Editing a minibinder against a bacterial 2'-5' RNA ligase family protein

The starting design is a 94-residue minibinder that lays a four-stranded sheet and a helix against its target, a bacterial protein of the 2'-5' RNA ligase family. All structures and changes in binding described here are computed, not measured.

Target sequence: VSHALKLPAHVTLQIPFHMNPMKELKLEGLLSSFSERHKAFPVKINGFGAFKPRVIYLKVEDHAPFIELHKDLQPMLAEELELLEREVTSKIHPHFTVATRDLKNAIFKEAWPQLEAREFKAEFTAQKISLLKHNGKTWDILKEFPLKQ

Starting binder sequence: DVEVLGFDVYDEDGDVIRIDLFIFPSDDDDPNIYRVLLAYRFEDTGFSGQAFFEFNVKTGEFEFMDEDDENNFAAVADFKDEIAAELKEELLNQ

A model of the two together, with the target as the first chain:
Amino acid sequence: VSHALKLPAHVTLQIPFHMNPMKELKLEGLLSSFSERHKAFPVKINGFGAFKPRVIYLKVEDHAPFIELHKDLQPMLAEELELLEREVTSKIHPHFTVATRDLKNAIFKEAWPQLEAREFKAEFTAQKISLLKHNGKTWDILKEFPLKQ
Amino acid sequence: DVEVLGFDVYDEDGDVIRIDLFIFPSDDDDPNIYRVLLAYRFEDTGFSGQAFFEFNVKTGEFEFMDEDDENNFAAVADFKDEIAAELKEELLNQ
Repeated sequence: VSHALKLPAHVTLQIPFHMNPMKELKLEGLLSSFSERHKAFPVKINGFGAFKPRVIYLKVEDHAPFIELHKDLQPMLAEELELLEREVTSKIHPHFTVATRDLKNAIFKEAWPQLEAREFKAEFTAQKISLLKHNGKTWDILKEFPLKQ
Repeated sequence: DVEVLGFDVYDEDGDVIRIDLFIFPSDDDDPNIYRVLLAYRFEDTGFSGQAFFEFNVKTGEFEFMDEDDENNFAAVADFKDEIAAELKEELLNQ
């Protein structure tokens, strides 16, 4: 597995949707404006979680900044891009996906008991919003939009 | 030319999981093979994830692009047969 082909660590704010390519410049403008009105914020990762004890993830200590971003972002995208009802979410669960390369054992039954109590801490500043486009093989970063300092 | 198909499944507790399938055109070398991006979300918690795989419409087999995709798919693995059935219905009725 090539790490160079994988996205950096991220939290998803908008679930995948399909869009008319002619609207790409409009979307970029919306995201540029959105990013200028939201401040960069600290993110603390603390430990591992398991969702429906099948998927291991890294827990985010403070969900509130992500929830605030989603609450502002979702209605704007839904209205301006005419998103379908099923492309719109009312809740998010901020988390970081654990890459298989970061686990000694990818099998959940064997990995989770070792990770459940394992200490892991990281801290960084969320400084940008990334727009991704799937090309049929991989997710490509189309553009990044810095948050306000 | 991405085709989009959405449907809901229900876990043992009756909680709703919304599944969206983004289906790319079939492989030039094998018209039975489609690349599919599956996006799921659990309505109770807001937890979402995605898995990318190749689907063989004739055999019903999934081939995940890597271990990360297979691991992310685990959240909805109980519904694998239902997902396969939806893909077959959509792709064979074209």

The binder's first three strands meet target Arg86, and its fourth makes a backbone hydrogen bond from Gly46 to target His93. Next along that strand, Phe47 lies among the target's Phe51, Tyr57, His93 and His95. Binder Phe24, Leu37 and Phe52 face the target segment from His134 to Trp139, while the helix reaches target Arg54 and Thr100.

What does R35N do on the binder's third strand? It comes out ahead in the prediction. The arginine only rests against target Gly136, whereas the shorter asparagine hydrogen-bonds to that residue's backbone. Glycine has no side chain to grip, so an amide that meets its backbone plausibly suits it better. Some contacts with target Arg86 and Thr100 are lost, but this candidate becomes the best design so far.

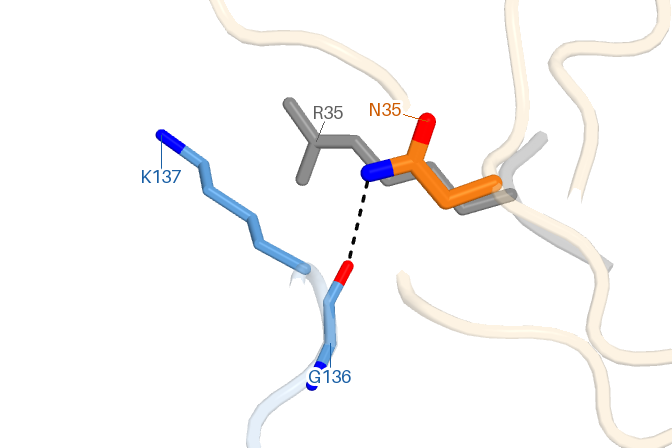
R35N beside target Gly136 and Lys137, with the old side chain in gray, the new one in orange and target residues in blue. These views use one predicted model apiece and draw its polar contacts as dashes; the text goes by what most predictions agree on, which may be fewer bonds.

How do F7Y, F52W and A75V fare together? The candidate falls far behind in the prediction, with no reliable placement on the target. Beforehand, the backbone of binder Phe7 bonds to target Arg86, binder Phe52 lies against target His134, Gly136 and Lys137, and binder Ala75 grazes target Pro53 and Val55. Each edit adds bulk, so crowding is possible, but none can be singled out.

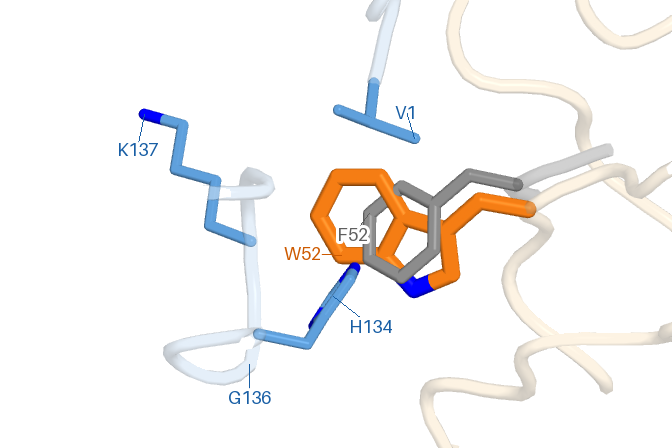
F52W with target His134, Gly136 and Lys137.

What about F47L, on the fourth strand? This edit is predicted to be very harmful. Leucine still reaches target Phe51 but gives up Tyr57, His93 and His95, and the backbone bond between binder Gly46 and target His93 also goes. This cluster of target rings seems to need a broad, flat partner more than hydrophobicity alone.

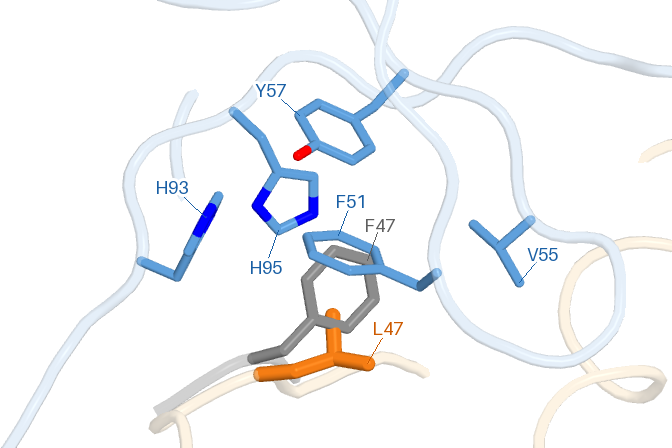
F47L among target Phe51, Val55, Tyr57, His93 and His95.

What happens with D13I, E43Q and F47V? The prediction puts this candidate far behind and cannot settle on how it sits. The edits remove the charge that pairs binder Asp13 with target Lys52, alter a glancing contact with target Lys91, and take the ring out of the target's aromatic cluster. Given F47L, the small valine is the likeliest cause, though it is not tested alone.

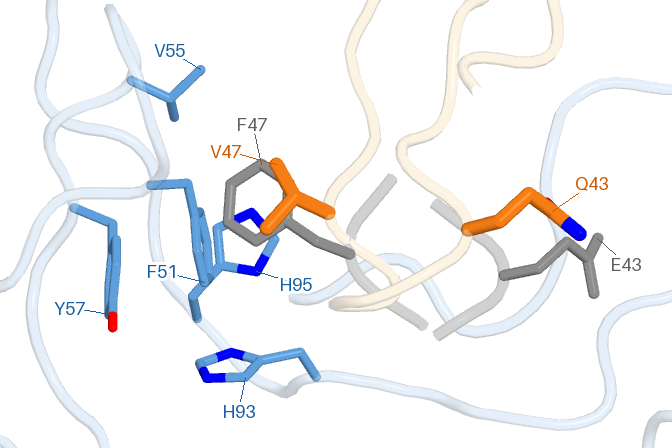
F47V and E43Q, with target Phe51, Tyr57, His93 and His95.

How does A74S, in the binder's helix, compare? It comes out behind in the prediction. Alanine only brushes target Pro53 and Val55, while serine bonds to the backbone of target Lys52 and leans on Arg54. Among other shifts, binder Asp13 loses its salt bridge to target Lys52 and binder Thr45 leaves target Phe51. The new hydrogen bond may not repay this rearrangement.

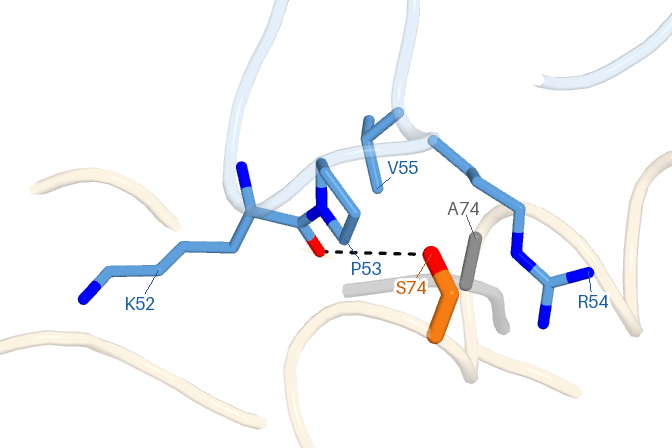
A74S beside target Lys52, Pro53, Arg54 and Val55.

What comes of pairing D44A with F47Y? The pair is predicted to be strongly harmful. Binder residue 44 keeps its backbone bond to target Lys91, and tyrosine touches the same target rings as phenylalanine, so the contacts do not explain the result. Burying a hydroxyl could be costly, as could losing the aspartate from a binder loop.

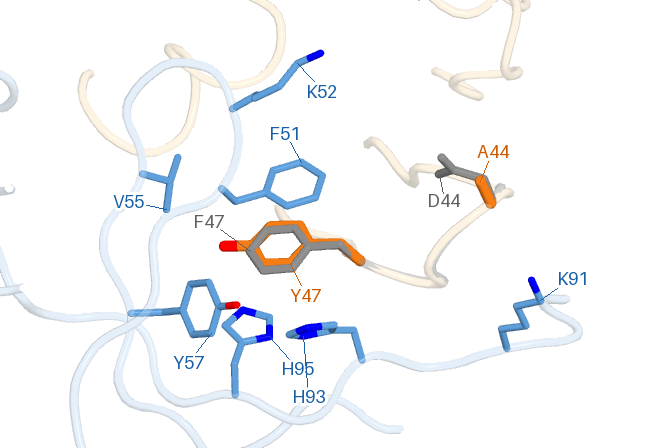
F47Y and D44A, with target Phe51, Tyr57, Lys91, His93 and His95.

What is the effect of N71I in the helix? The prediction counts it as harmful. Asparagine sits against target Thr100, whereas isoleucine contacts target Leu103 and Ala106, and binder Arg41 loses touch with target Ile15. Finding hydrophobic neighbors apparently does not make up for what is given away.

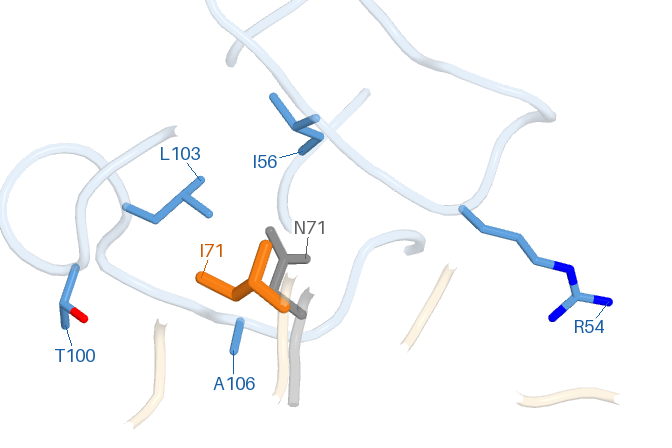
N71I near target Thr100, Leu103 and Ala106.

Where does D20M, on the second strand, leave the design? It lands far behind in the prediction. The aspartate's salt bridge with target Arg86 gives way to methionine lying against target Ile15, Arg86 and Glu87. The binder shifts, losing both the backbone bond from its Ile19 to target Arg86 and the salt bridge from its Arg18 to target Glu85. A polar partner for the target arginine probably helps hold the strand in place.

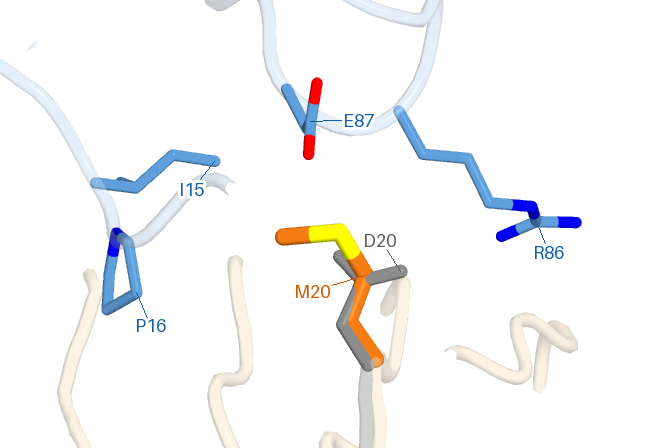
D20M with target Ile15, Pro16, Arg86 and Glu87.

How does the design respond to F42M with F47Y? This combination is predicted to do considerable harm. Methionine keeps the old contact with target Phe51, and tyrosine retains the aromatic cluster and adds target Val55, although binder Asp13 loses its salt bridge. Both candidates carrying F47Y do badly, which casts suspicion on the hydroxyl without isolating it.

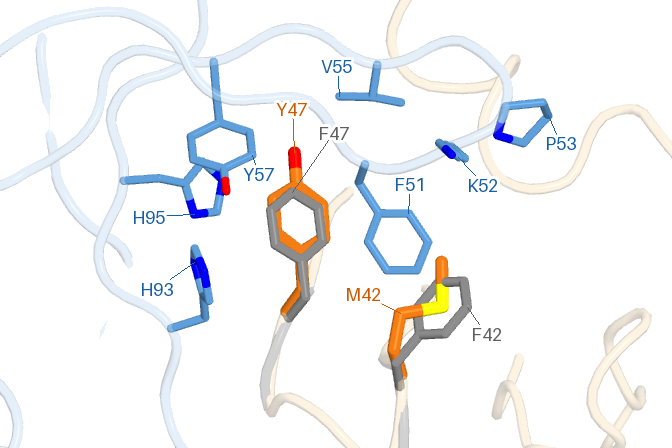
F47Y and F42M, with target Phe51, Val55, Tyr57, His93 and His95.

What follows from L37S, on the third strand? The candidate comes out far behind in the prediction, and its position on the target becomes uncertain. Leucine fits against the rings of target His134 and Trp139. Small, polar serine presumably cannot cover that surface, and it may also weaken the binder's own sheet.

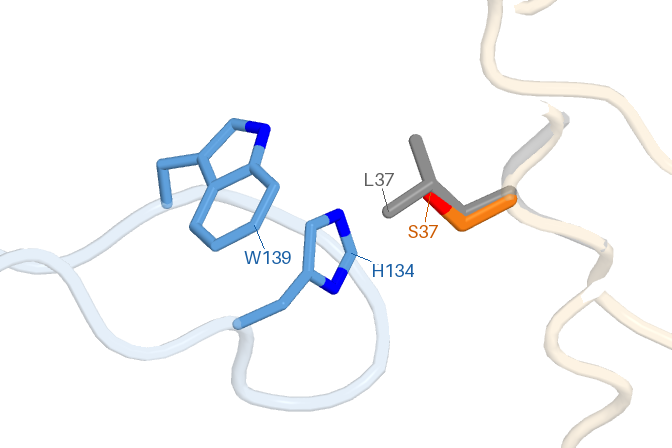
L37S laid onto the earlier design's pose, with target His134 and Trp139.

What do R18V and F52N do together? They put the candidate behind in the prediction. Asparagine trades the phenylalanine's broad contact for a hydrogen bond to target His134. Valine removes a positive charge close to target Arg86, but also the salt bridge to target Glu85, and the backbone bond from binder Phe7 to target Arg86 disappears. This result alone cannot divide the cost between the edits.

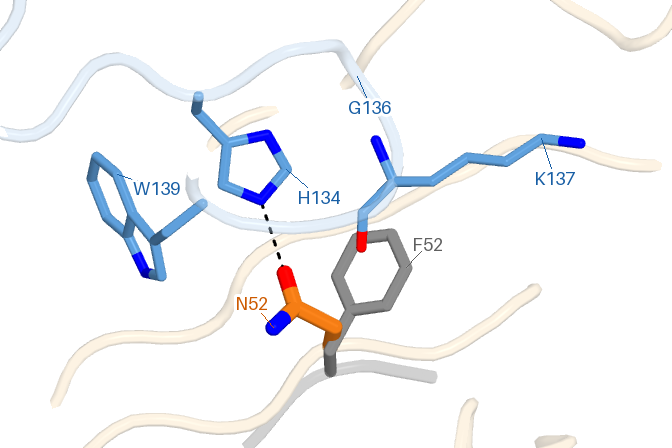
F52N with target His134, Gly136, Lys137 and Trp139.

And if F52N is paired with E67D? This pair is predicted to be helpful, and both edits join R35N in the best design so far. Binder Asn52 again bonds to target His134, whose ring nitrogens are natural partners for an amide, while binder residue 67 stays on the fringe near target Thr100. Binder Met65 gains contact with target Lys137, though binder Asn35 loses its bond. The comparison suggests that R18V burdens the previous candidate, but it does not show which edit supplies this gain.

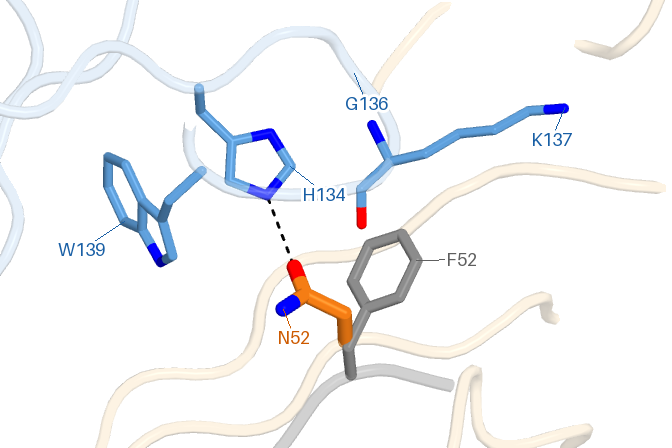
F52N beside target His134, Gly136, Lys137 and Trp139.

How does a candidate with R41Y, M65F and D66S perform? It moves ahead in the prediction, and all three edits are carried forward. Binder Arg41 bonds to the backbones of target Arg86 and Val88; tyrosine instead bonds to the backbone of target Lys91, keeping the contact with Thr89. Binder Arg18 takes over the vacated backbone sites, leaving its salt bridge with target Glu85 and its unfavorable closeness to the charge of target Arg86. Reduced repulsion may contribute, although no edit is isolated. Binder Phe65 touches target Lys137 as methionine does, and binder residue 66 has no lasting contact before or after.

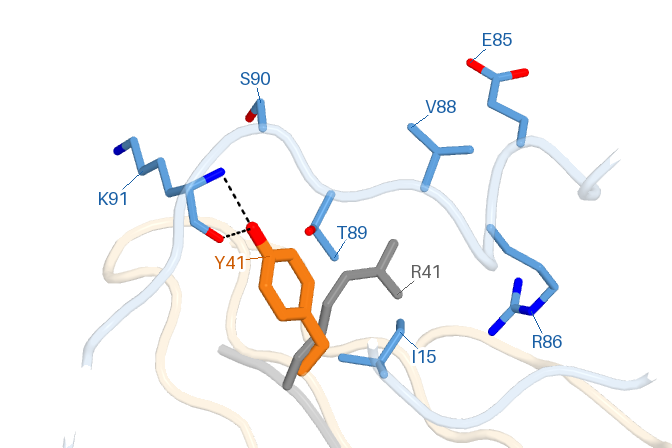
R41Y with target Arg86, Val88, Thr89 and Lys91.

What is the result of R18A, D20N and D44E? The set is predicted to be harmless, coming out about level, and is not kept. Alanine gives up the arginine's bonds to the target backbone, but binder Asn20 replaces a salt bridge with hydrogen bonds to target Arg86 and its backbone, which may compensate. Binder Glu44 preserves the backbone bond to target Lys91. In this setting, binder position 20 appears able to manage with a neutral polar group.

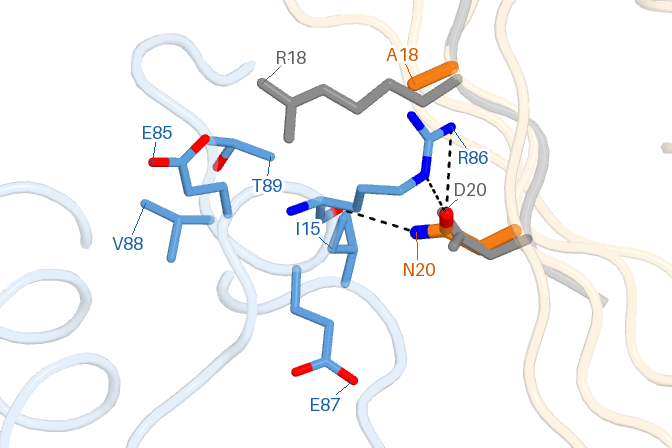
R18A and D20N near target Glu85, Arg86, Glu87 and Val88.

Where do R18V and N71I place a candidate? It trails the best design so far in the prediction. Valine touches target Arg86 but cannot make the arginine's hydrogen bonds, and isoleucine again turns to target Leu103. The result agrees with N71I alone, so the valine's share is unclear.

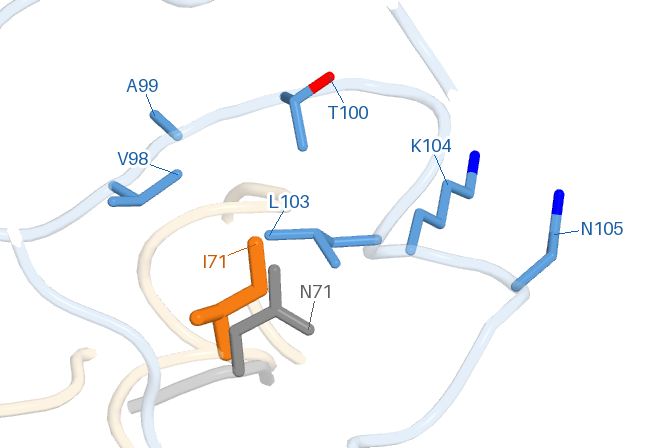
N71I near target Thr100, Leu103 and Lys104.

What about G6H, I19K and F42L? Together they are predicted to be harmful. Histidine adds a hydrogen bond to target Arg86, and lysine preserves the backbone bond there. Leucine keeps target Phe51 but loses Lys52, and elsewhere binder Val4 leaves target His18 and binder Asp68 loses its bond to target Thr100. These scattered losses may outweigh the new bond.

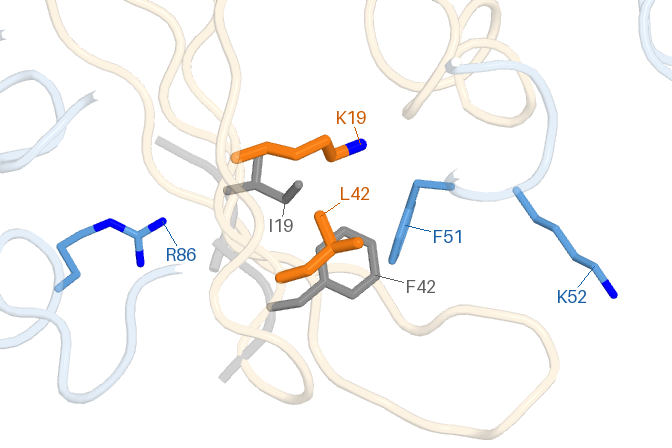
F42L and I19K, with target Phe51, Lys52 and Arg86.

How do R18I and F24T, both on the second strand, turn out? The prediction leaves them far behind. Isoleucine rests on target Arg86 without the arginine's bonds to the target backbone. Threonine loses the phenylalanine's contact with target His134 and only skims Gly136, to which binder Asn35 no longer bonds. Weakening two separate patches at once could explain the size of the drop.

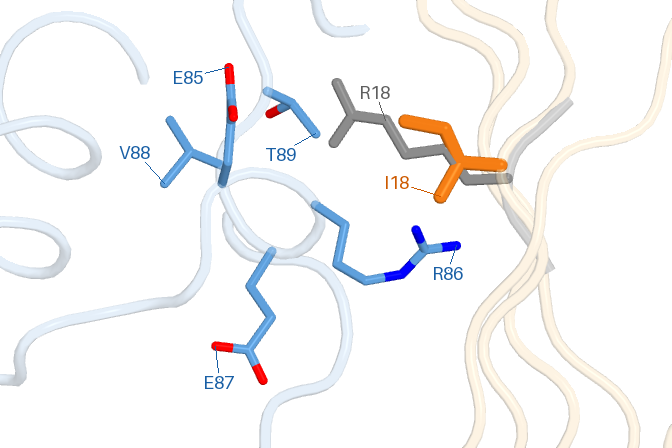
R18I with target Glu85, Arg86, Val88 and Thr89.

The best design overall carries R35N, R41Y, F52N, M65F, D66S and E67D. It comes out far ahead of the starting design in the prediction, and its interface is modelled with confidence.

Final binder sequence: DVEVLGFDVYDEDGDVIRIDLFIFPSDDDDPNIYNVLLAYYFEDTGFSGQANFEFNVKTGEFEFFSDDDENNFAAVADFKDEIAAELKEELLNQ

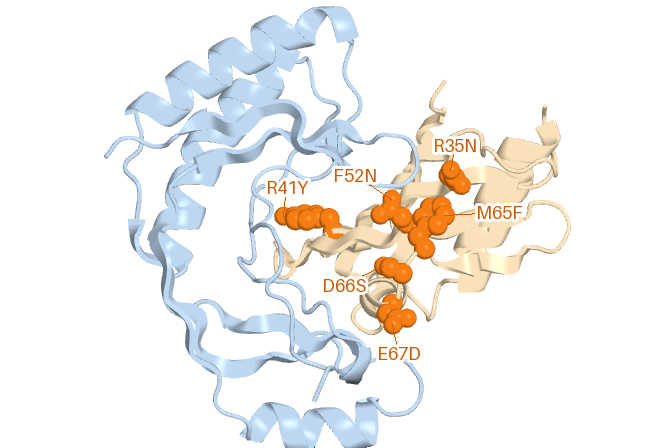
The final complex, with the target in pale blue, the binder in pale orange and side chains that differ from the start as orange spheres.

Against this target, the predictions favor hydrophobic anchors bordered by well-placed hydrogen bonds. The clearest anchors are binder Phe47, in the target's cluster of Phe51, Tyr57, His93 and His95, and binder Leu37, against target His134 and Trp139. Binder Phe24 and Phe42 also look worth keeping, though they are changed only alongside other edits. Around these, the predictions favor asparagine at binder position 35 for the backbone of target Gly136, and a short polar side chain at binder position 20 for target Arg86. Binder Asn52 and Tyr41 supply hydrogen bonds to target His134 and Lys91, respectively, each as part of a favorable combination.

The predictions argue against a smaller aliphatic residue at binder position 47, and probably tyrosine too, as well as serine at 37 or 74, methionine at 20 and isoleucine at 71. Valine and isoleucine at binder position 18 appear only in combinations that fall behind, although one with alanine there holds level. A new contact is best judged by what it displaces across the rest of the interface.